Swaps in a nanobody against 2,3,4,5-tetrahydropyridine-2-carboxylate N-succinyltransferase

The target enzyme, from Pseudomonadota: MGIGGVLEPLQANPTIIEDNCFIGARSEVVEGVIVEENSVISMGVYIGQSTKIYNRETGEVTYGRIPAGSVVVSGSLPSACGKYSLYCAVIVKRVDAKTRAKTGINELLRNAE

The starting nanobody (both chains are numbered sequentially): EVQLVESGGGLVQPGRSLTLSCAASGFTSGITIMGWYRQAPGKQRELVAAILFFMTTYADSVKGRFTISRDNAKNSIYLQMNSLRPEDTALYYCAIHIITAGPGLRLKKRSYWGQGTQVTVSS

Computed backbone of the complex, before any changes:
Amino acid sequence: MGIGGVLEPLQANPTIIEDNCFIGARSEVVEGVIVEENSVISMGVYIGQSTKIYNRETGEVTYGRIPAGSVVVSGSLPSACGKYSLYCAVIVKRVDAKTRAKTGINELLRNAE
Amino acid sequence: EVQLVESGGGLVQPGRSLTLSCAASGFTSGITIMGWYRQAPGKQRELVAAILFFMTTYADSVKGRFTISRDNAKNSIYLQMNSLRPEDTALYYCAIHIITAGPGLRLKKRSYWGQGTQVTVSS
Repeated sequence: MGIGGVLEPLQANPTIIEDNCFIGARSEVVEGVIVEENSVISMGVYIGQSTKIYNRETGEVTYGRIPAGSVVVSGSLPSACGKYSLYCAVIVKRVDAKTRAKTGINELLRNAE
Repeated sequence: EVQLVESGGGLVQPGRSLTLSCAASGFTSGITIMGWYRQAPGKQRELVAAILFFMTTYADSVKGRFTISRDNAKNSIYLQMNSLRPEDTALYYCAIHIITAGPGLRLKKRSYWGQGTQVTVSS
């Protein structure tokens, strides 16, 4: 792998799921997508290279990579005209691998609904 | 429909141990947090322990004494309660929280509760 590219393995065609990830049932992570360590993909989530990944904490939209410690659900974003919604993957929380999920579970329970 | 059945409660002496179990049945989807809550007379229900996949959390009052575990094949959770104290006396509930993101990306929570199993710690 040359220095002028990304810091990825030379063969970037496979799906990469790093350590301690959980991929829920009926979910699909498509070829070329990277799920970084300690991430949780809930049930029924599709992530392709063109799938919007919305970070609920920052408001940013990204593609192709789930950052370390992400807890991800399916969701939707309104279209530009507002008449329909488009599918996305949603990062609802990120947790530090060192603190693990104890903070993340309490945050999810407190902030939901 | 999700159903939760707790078992394992009873009357025990201080310093002893009990294991609670909760069997879940029915359809679940989304992020599924399973946990144990307790409610003593005249007090609000409080979280004792919860588990999400490999992640766990505990109330400060039970850390080091209680351990939650999960058997994914049986869709069951367990609460090992060691070194029981009189203040652990309560009705213990198993719960499942299903968390999803709807339109507008707000988190929604649906919660399902068991009927509870009584734990009484006294001499």

However plausible, the structures and binding effects described here are computed predictions, not measurements.

1. Q: The starting nanobody, our first reference, has no reliable pose to read contacts from. Is the T28E, L107Y variant predicted to strengthen or weaken binding? A: Predicted to weaken it, so both swaps are dropped. The variant cannot be placed reliably either, leaving the loss unexplained.

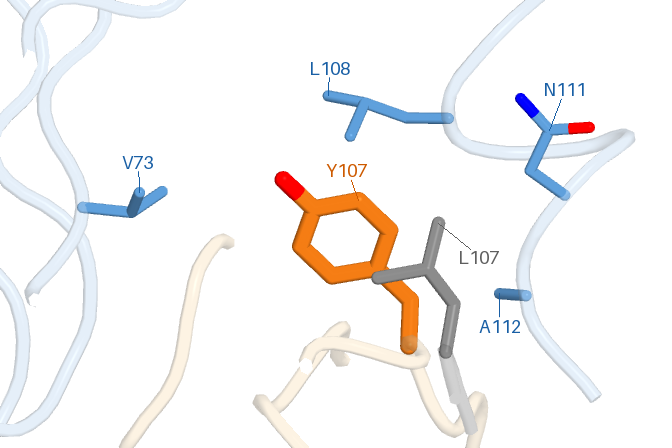
L107Y near target Val73, Leu108, Asn111 and Ala112, with the old binder laid onto the new pose (old side chain gray, new orange, target blue). Only one of the repeated predictions is pictured each time, with dashes for its possible hydrogen bonds; the text goes by what most predictions agree on, which may be fewer bonds.

2. Q: With the contacts of binder Thr32 and Ala101 unknown, will the target be bound less tightly after T32I and A101V? A: No, more tightly, by prediction, and this becomes the reference. A definite pose appears, with Ile32 against target Met43 and Val101 against target Val73 and Val90. Added hydrocarbon probably suits these nonpolar partners, though neither swap can be credited alone.

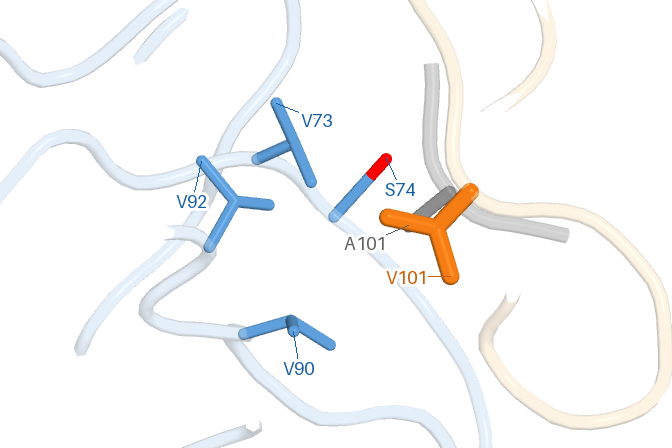
A101V beside target Val73, Ser74, Val90 and Val92.

3. Q: Binder Leu52 rests on target Ile105, and Val101 on target Val73 and Val90. What would you expect L52V and V101S to do to binding, if anything? A: Probably nothing, and the reference stays. Val52 still reaches Ile105, while Ser101 only grazes its neighbours. Other contacts shift both ways, with binder Ile31 gaining target Leu108 but losing target Ser42. Valine at 101 seems dispensable in this pairing.

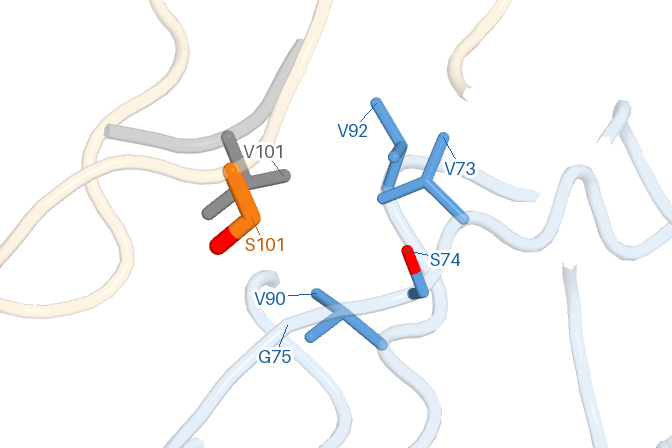
V101S beside target Val73, Ser74, Gly75 and Val90.

4. Q: Binder Ser29 brushes target Met43, while Phe54 lies against target Asn20, Cys21, Phe22, Val40 and Arg100. Is the predicted effect of S29D with F54H on affinity enhancing, neutral or detrimental? A: Detrimental, so neither is kept. The pose becomes uncertain. Histidine may be too polar for the patch around target Phe22, or the new negative charge may be unwelcome.

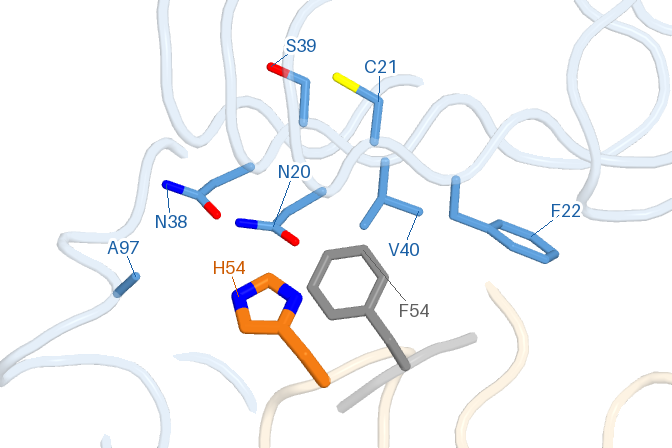
F54H near target Asn20, Cys21, Phe22 and Val40.

5. Q: Binder Ser29 skims target Met43, and Phe53 covers target Phe22, Val40 and Ser42. Are S29R and F53Y predicted to strengthen or weaken binding? A: Predicted to strengthen it, and both carry forward. Arg29 hydrogen-bonds to target Ser74, and Tyr53 keeps the Phe22 and Val40 contacts. Arginine's longer reach may help, but its share cannot be separated from tyrosine's.

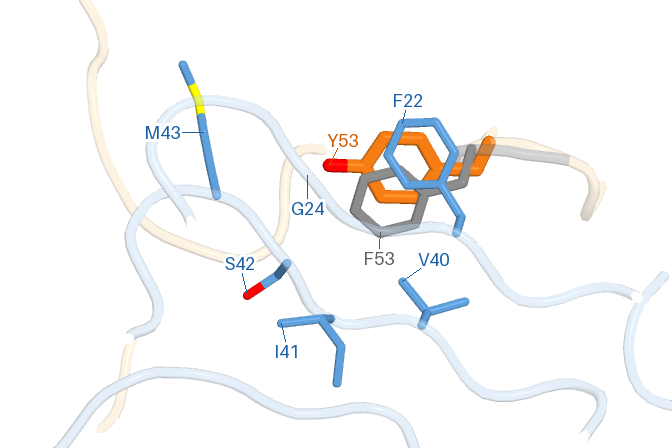
F53Y beside target Phe22, Val40 and Ser42.

6. Q: Binder Ile32 leans on target Met43; Lys109 touches target Ala112 and hydrogen-bonds to the backbone of target Leu109. Will the target be bound less tightly after I32L and K109I? A: Yes, less tightly in the prediction, so the reference stands. Leu32 hardly reaches Met43. Ile109 meets target Ala112 and Glu113, but its side chain cannot donate a hydrogen bond. Binder Thr57 also loses its bond to target Asn106. Any of these losses could contribute.

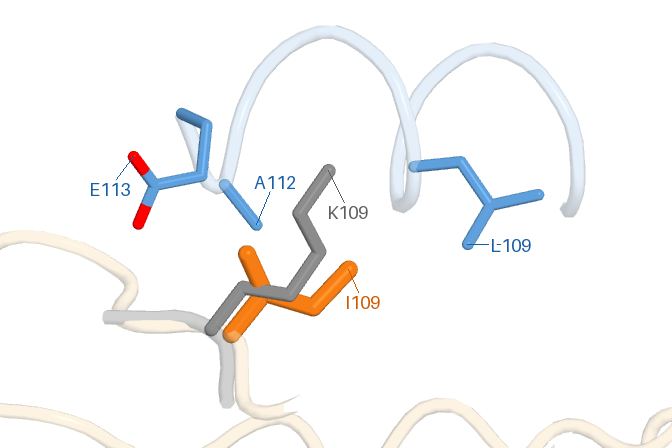
K109I beside target Leu109, Ala112 and Glu113.

7. Q: Binder Gly30 shares a backbone hydrogen bond with target Met43; Leu105 lies against target Tyr54 and Leu77, its backbone bonded to target Arg56. What would you expect from G30V and L105Y? A: Probably much weaker binding, and both are discarded. No dependable pose remains. A side chain at 30 may obstruct the close backbone approach, or tyrosine may be too bulky at 105.

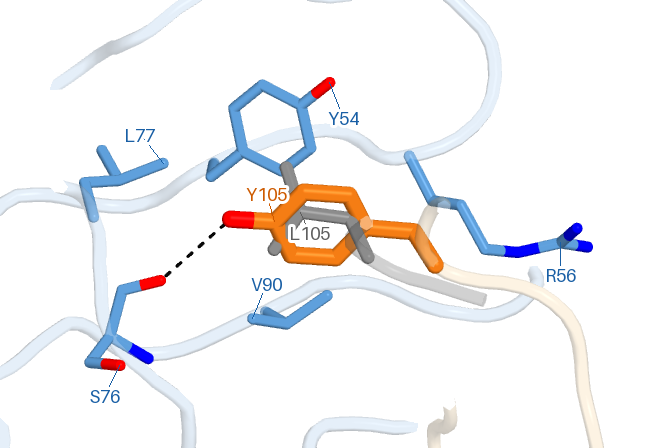
L105Y among target Tyr54, Arg56 and Leu77.

8. Q: Binder Ile33 sits on the target's helical Ile105, Leu108 and Leu109, and Phe54 on target Phe22, Val40 and Arg100. How would you classify I33N with F54M: enhancing, neutral or detrimental? A: Strongly detrimental to predicted affinity; the reference is unchanged. The variant cannot be placed with confidence. Polar asparagine is probably a poor match for that greasy helix face, though losing the ring at 54 may also matter.

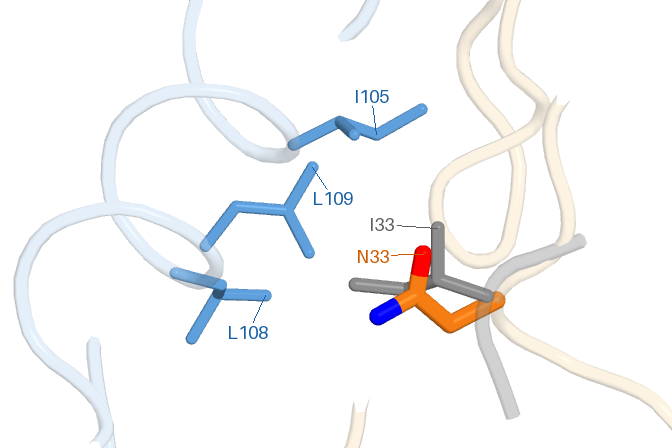
I33N, overlaid on the earlier pose, by target Ile105, Leu108 and Leu109.

9. Q: Binder Ile33 touches those same helical residues, and Tyr53 touches target Phe22 and Val40. Are I33L and Y53F predicted to strengthen or weaken binding? A: Predicted to weaken it greatly, so neither stays. Leu33 loses target Leu108, while Phe53 adds target Ser42. Binder Phe54 parts from target Arg100, and binder Thr57 loses its bond to target Asn106. Since an earlier reference accommodates Phe53, side-chain shape at 33 is the likelier cause, though it is not isolated.

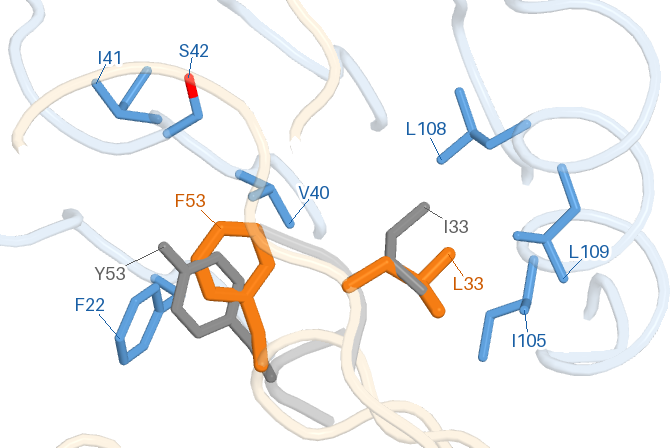
Y53F and I33L with target Phe22, Val40, Ile105, Leu108 and Leu109.

10. Q: Binder Ile31 nestles against target Ser42, Val71 and Val73, and Tyr53 against target Phe22 and Val40. Will the target be bound less tightly after I31Q and Y53E? A: Yes, far less tightly, as modelled, and the reference holds. The pose is no longer trustworthy. An amide and a carboxylate would probably give up water here with few polar partners in return.

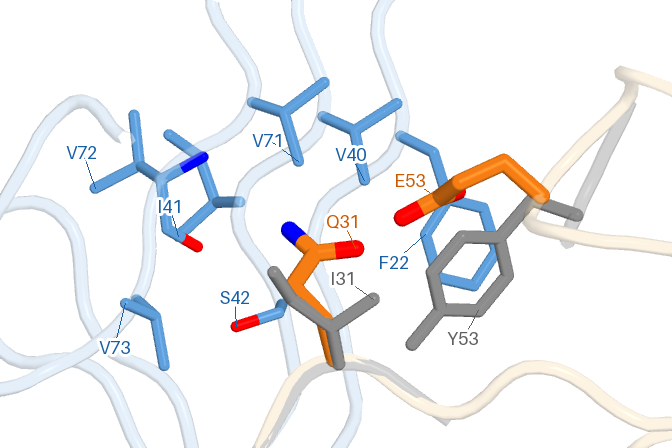
I31Q and Y53E, overlaid on the earlier pose, near target Phe22, Val40, Val71 and Val73.

11. Q: Binder Gly30 bonds to the backbone of target Met43, and Ile33 meets target Ile105, Leu108 and Leu109. What should G30Y and I33F do to binding, if anything? A: Probably weaken it severely, so both are set aside. There is no reliable pose to inspect, but either large ring could crowd a closely fitted site.

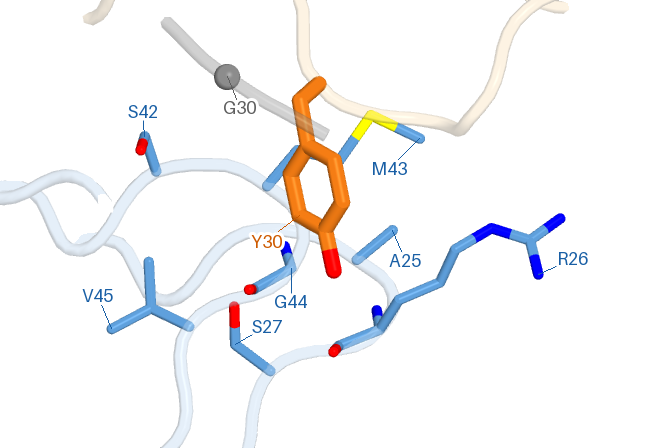
G30Y, overlaid on the earlier pose, near target Arg26, Ser42, Met43 and Gly44.

12. Q: Binder Arg29 bonds to target Ser74, and Met55 touches target Arg100, Ala101 and Ile105. Is R29S with M55L enhancing, neutral or detrimental? A: Neutral for predicted affinity, and the reference is retained. Ser29 gives up the bond and just brushes target Met43. Leu55 contacts target Val95, Ala101 and Ile105, and binder Phe54 gains target Cys21. Either the bond matters little or the new packing offsets its loss.

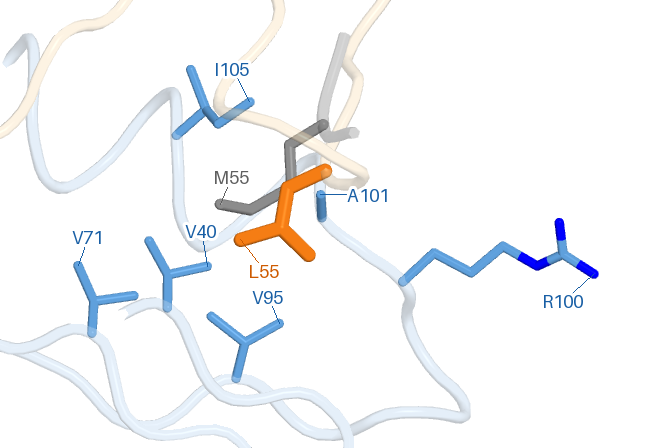
M55L among target Val95, Arg100, Ala101 and Ile105.

13. Q: With binder Arg29 bonded to target Ser74, and Tyr53 on target Phe22 and Val40, are R29S and Y53M predicted to strengthen or weaken binding? A: Predicted to weaken it; neither is adopted. Met53 keeps both partners, but the Ser74 bond goes, as does the one between binder Thr57 and target Asn106. Flexible methionine may offer nothing to compensate.

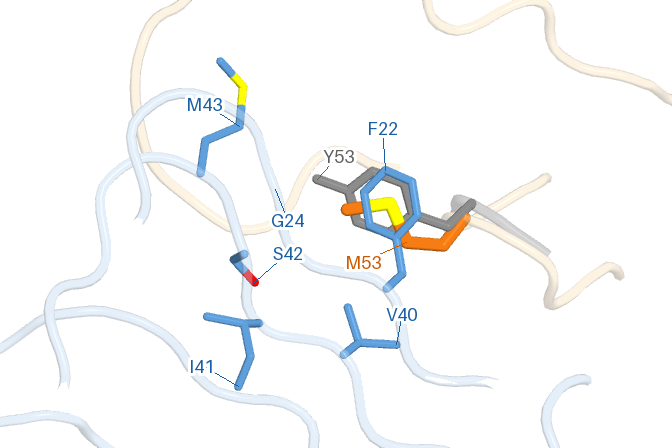
Y53M beside target Phe22, Val40 and Ser42.

14. Q: Binder Phe54 contacts target Phe22, Val40 and Arg100, and Val101 contacts target Val73 and Val90. Will the target be bound less tightly after F54R and V101I? A: Yes, far less tightly by prediction, leaving the reference in place. Ile101 adds target Val92, whereas Arg54 abandons the old contacts and hydrogen-bonds to target Asn20. Binder Lys63 also nears the like-charged target Lys102. Lost aromatic packing at 54 seems the likeliest cause.

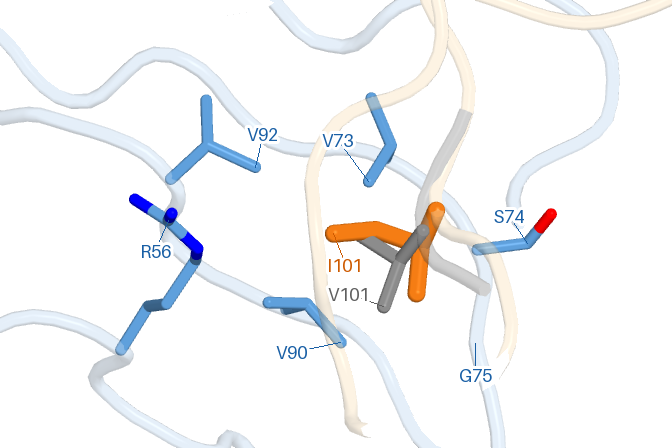
V101I beside target Val73, Val90 and Val92.

15. Q: Binder Ile31 touches target Ser42, Val71 and Val73, and Tyr53 touches target Phe22 and Val40. What would you expect I31L and Y53A to do to binding? A: Probably strengthen it, and this becomes the reference. Leu31 keeps Ser42 and Val71, and little Ala53 still reaches both partners. Binder Leu52 gains target Val40, Phe54 trades that residue for target Asn20, and Ile33 loses target Leu108. Binder Arg106 forms a salt bridge with target Glu113. Less bulk may let the loops resettle, though the credit belongs to the pair.

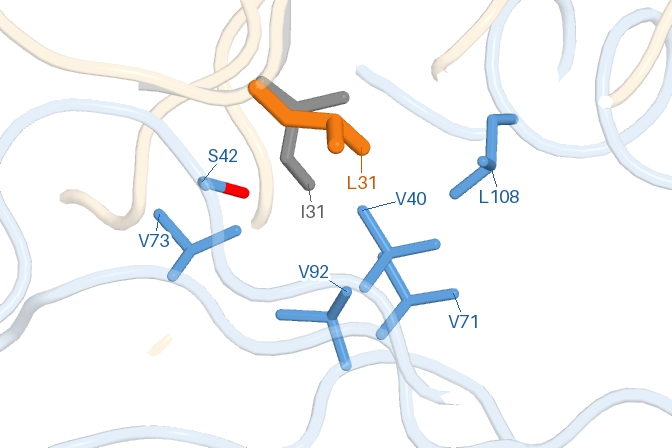
I31L among target Ser42, Val71 and Val73.

16. Q: Binder Ala53 sits on target Phe22 and Val40, and Arg106 pairs with target Glu113. Would you class A53R with R106H as enhancing, neutral or detrimental? A: Strongly detrimental to computed affinity, so both are dropped. Arg53 retains only Phe22, His106 makes no lasting contact, and binder Leu52 loses target Val40. The broken salt bridge and a long, charged side chain on a nonpolar patch are both plausible causes.

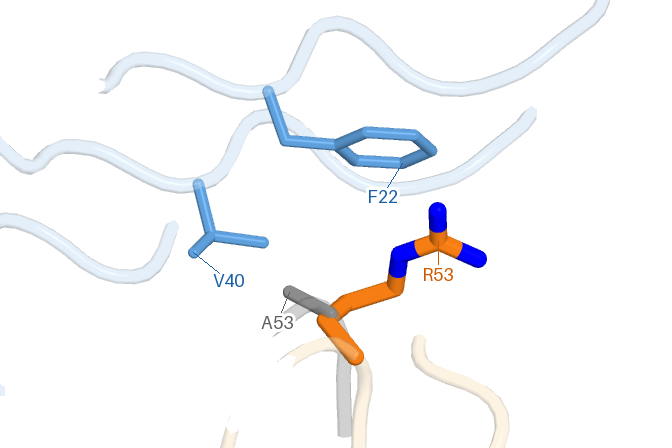
A53R beside target Phe22 and Val40.

The best design overall is variant 15, which carries S29R, I31L, T32I, F53A and A101V. It has a confidently modelled interface and is predicted to bind far better than the start.

Its sequence: EVQLVESGGGLVQPGRSLTLSCAASGFTRGLIIMGWYRQAPGKQRELVAAILAFMTTYADSVKGRFTISRDNAKNSIYLQMNSLRPEDTALYYCAIHIITVGPGLRLKKRSYWGQGTQVTVSS

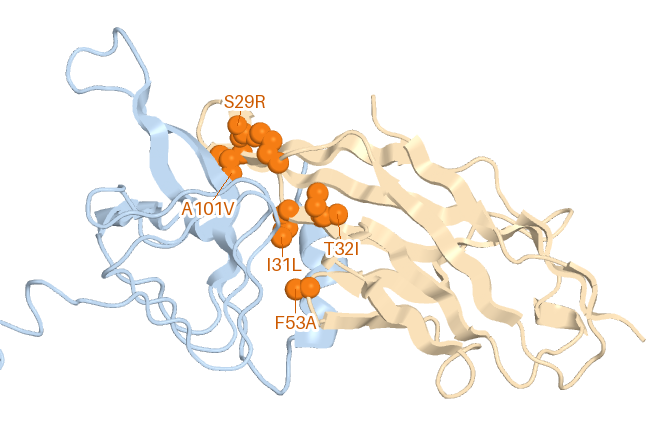
The final complex, with the target pale blue, the binder pale orange and side chains that differ from the start as orange spheres.

The predictions favor a largely hydrophobic interface spread over all three binder loops. In CDR1, they favor Gly30 for its backbone bond to target Met43, with aliphatic residues following: Leu31 on target Val71, Ile32 on Met43 and Ile33 on the target helix. In CDR2, alanine suffices at 53 alongside Leu31, while aromatic Phe54 covers target Phe22. In CDR3, Val101 and Leu105 meet nonpolar strand residues, and Arg106 and Lys108 supply positive charge to target Glu113. Binder Arg29 and Lys109 add hydrogen bonds, though Arg29 appears replaceable.

Because the swaps come in pairs, blame on any single position is an inference. Still, the predictions argue against adding a side chain at binder position 30, replacing Ile33 or Phe54, making 31 polar, putting charge at 53, or removing the positive charges at 106 and 109.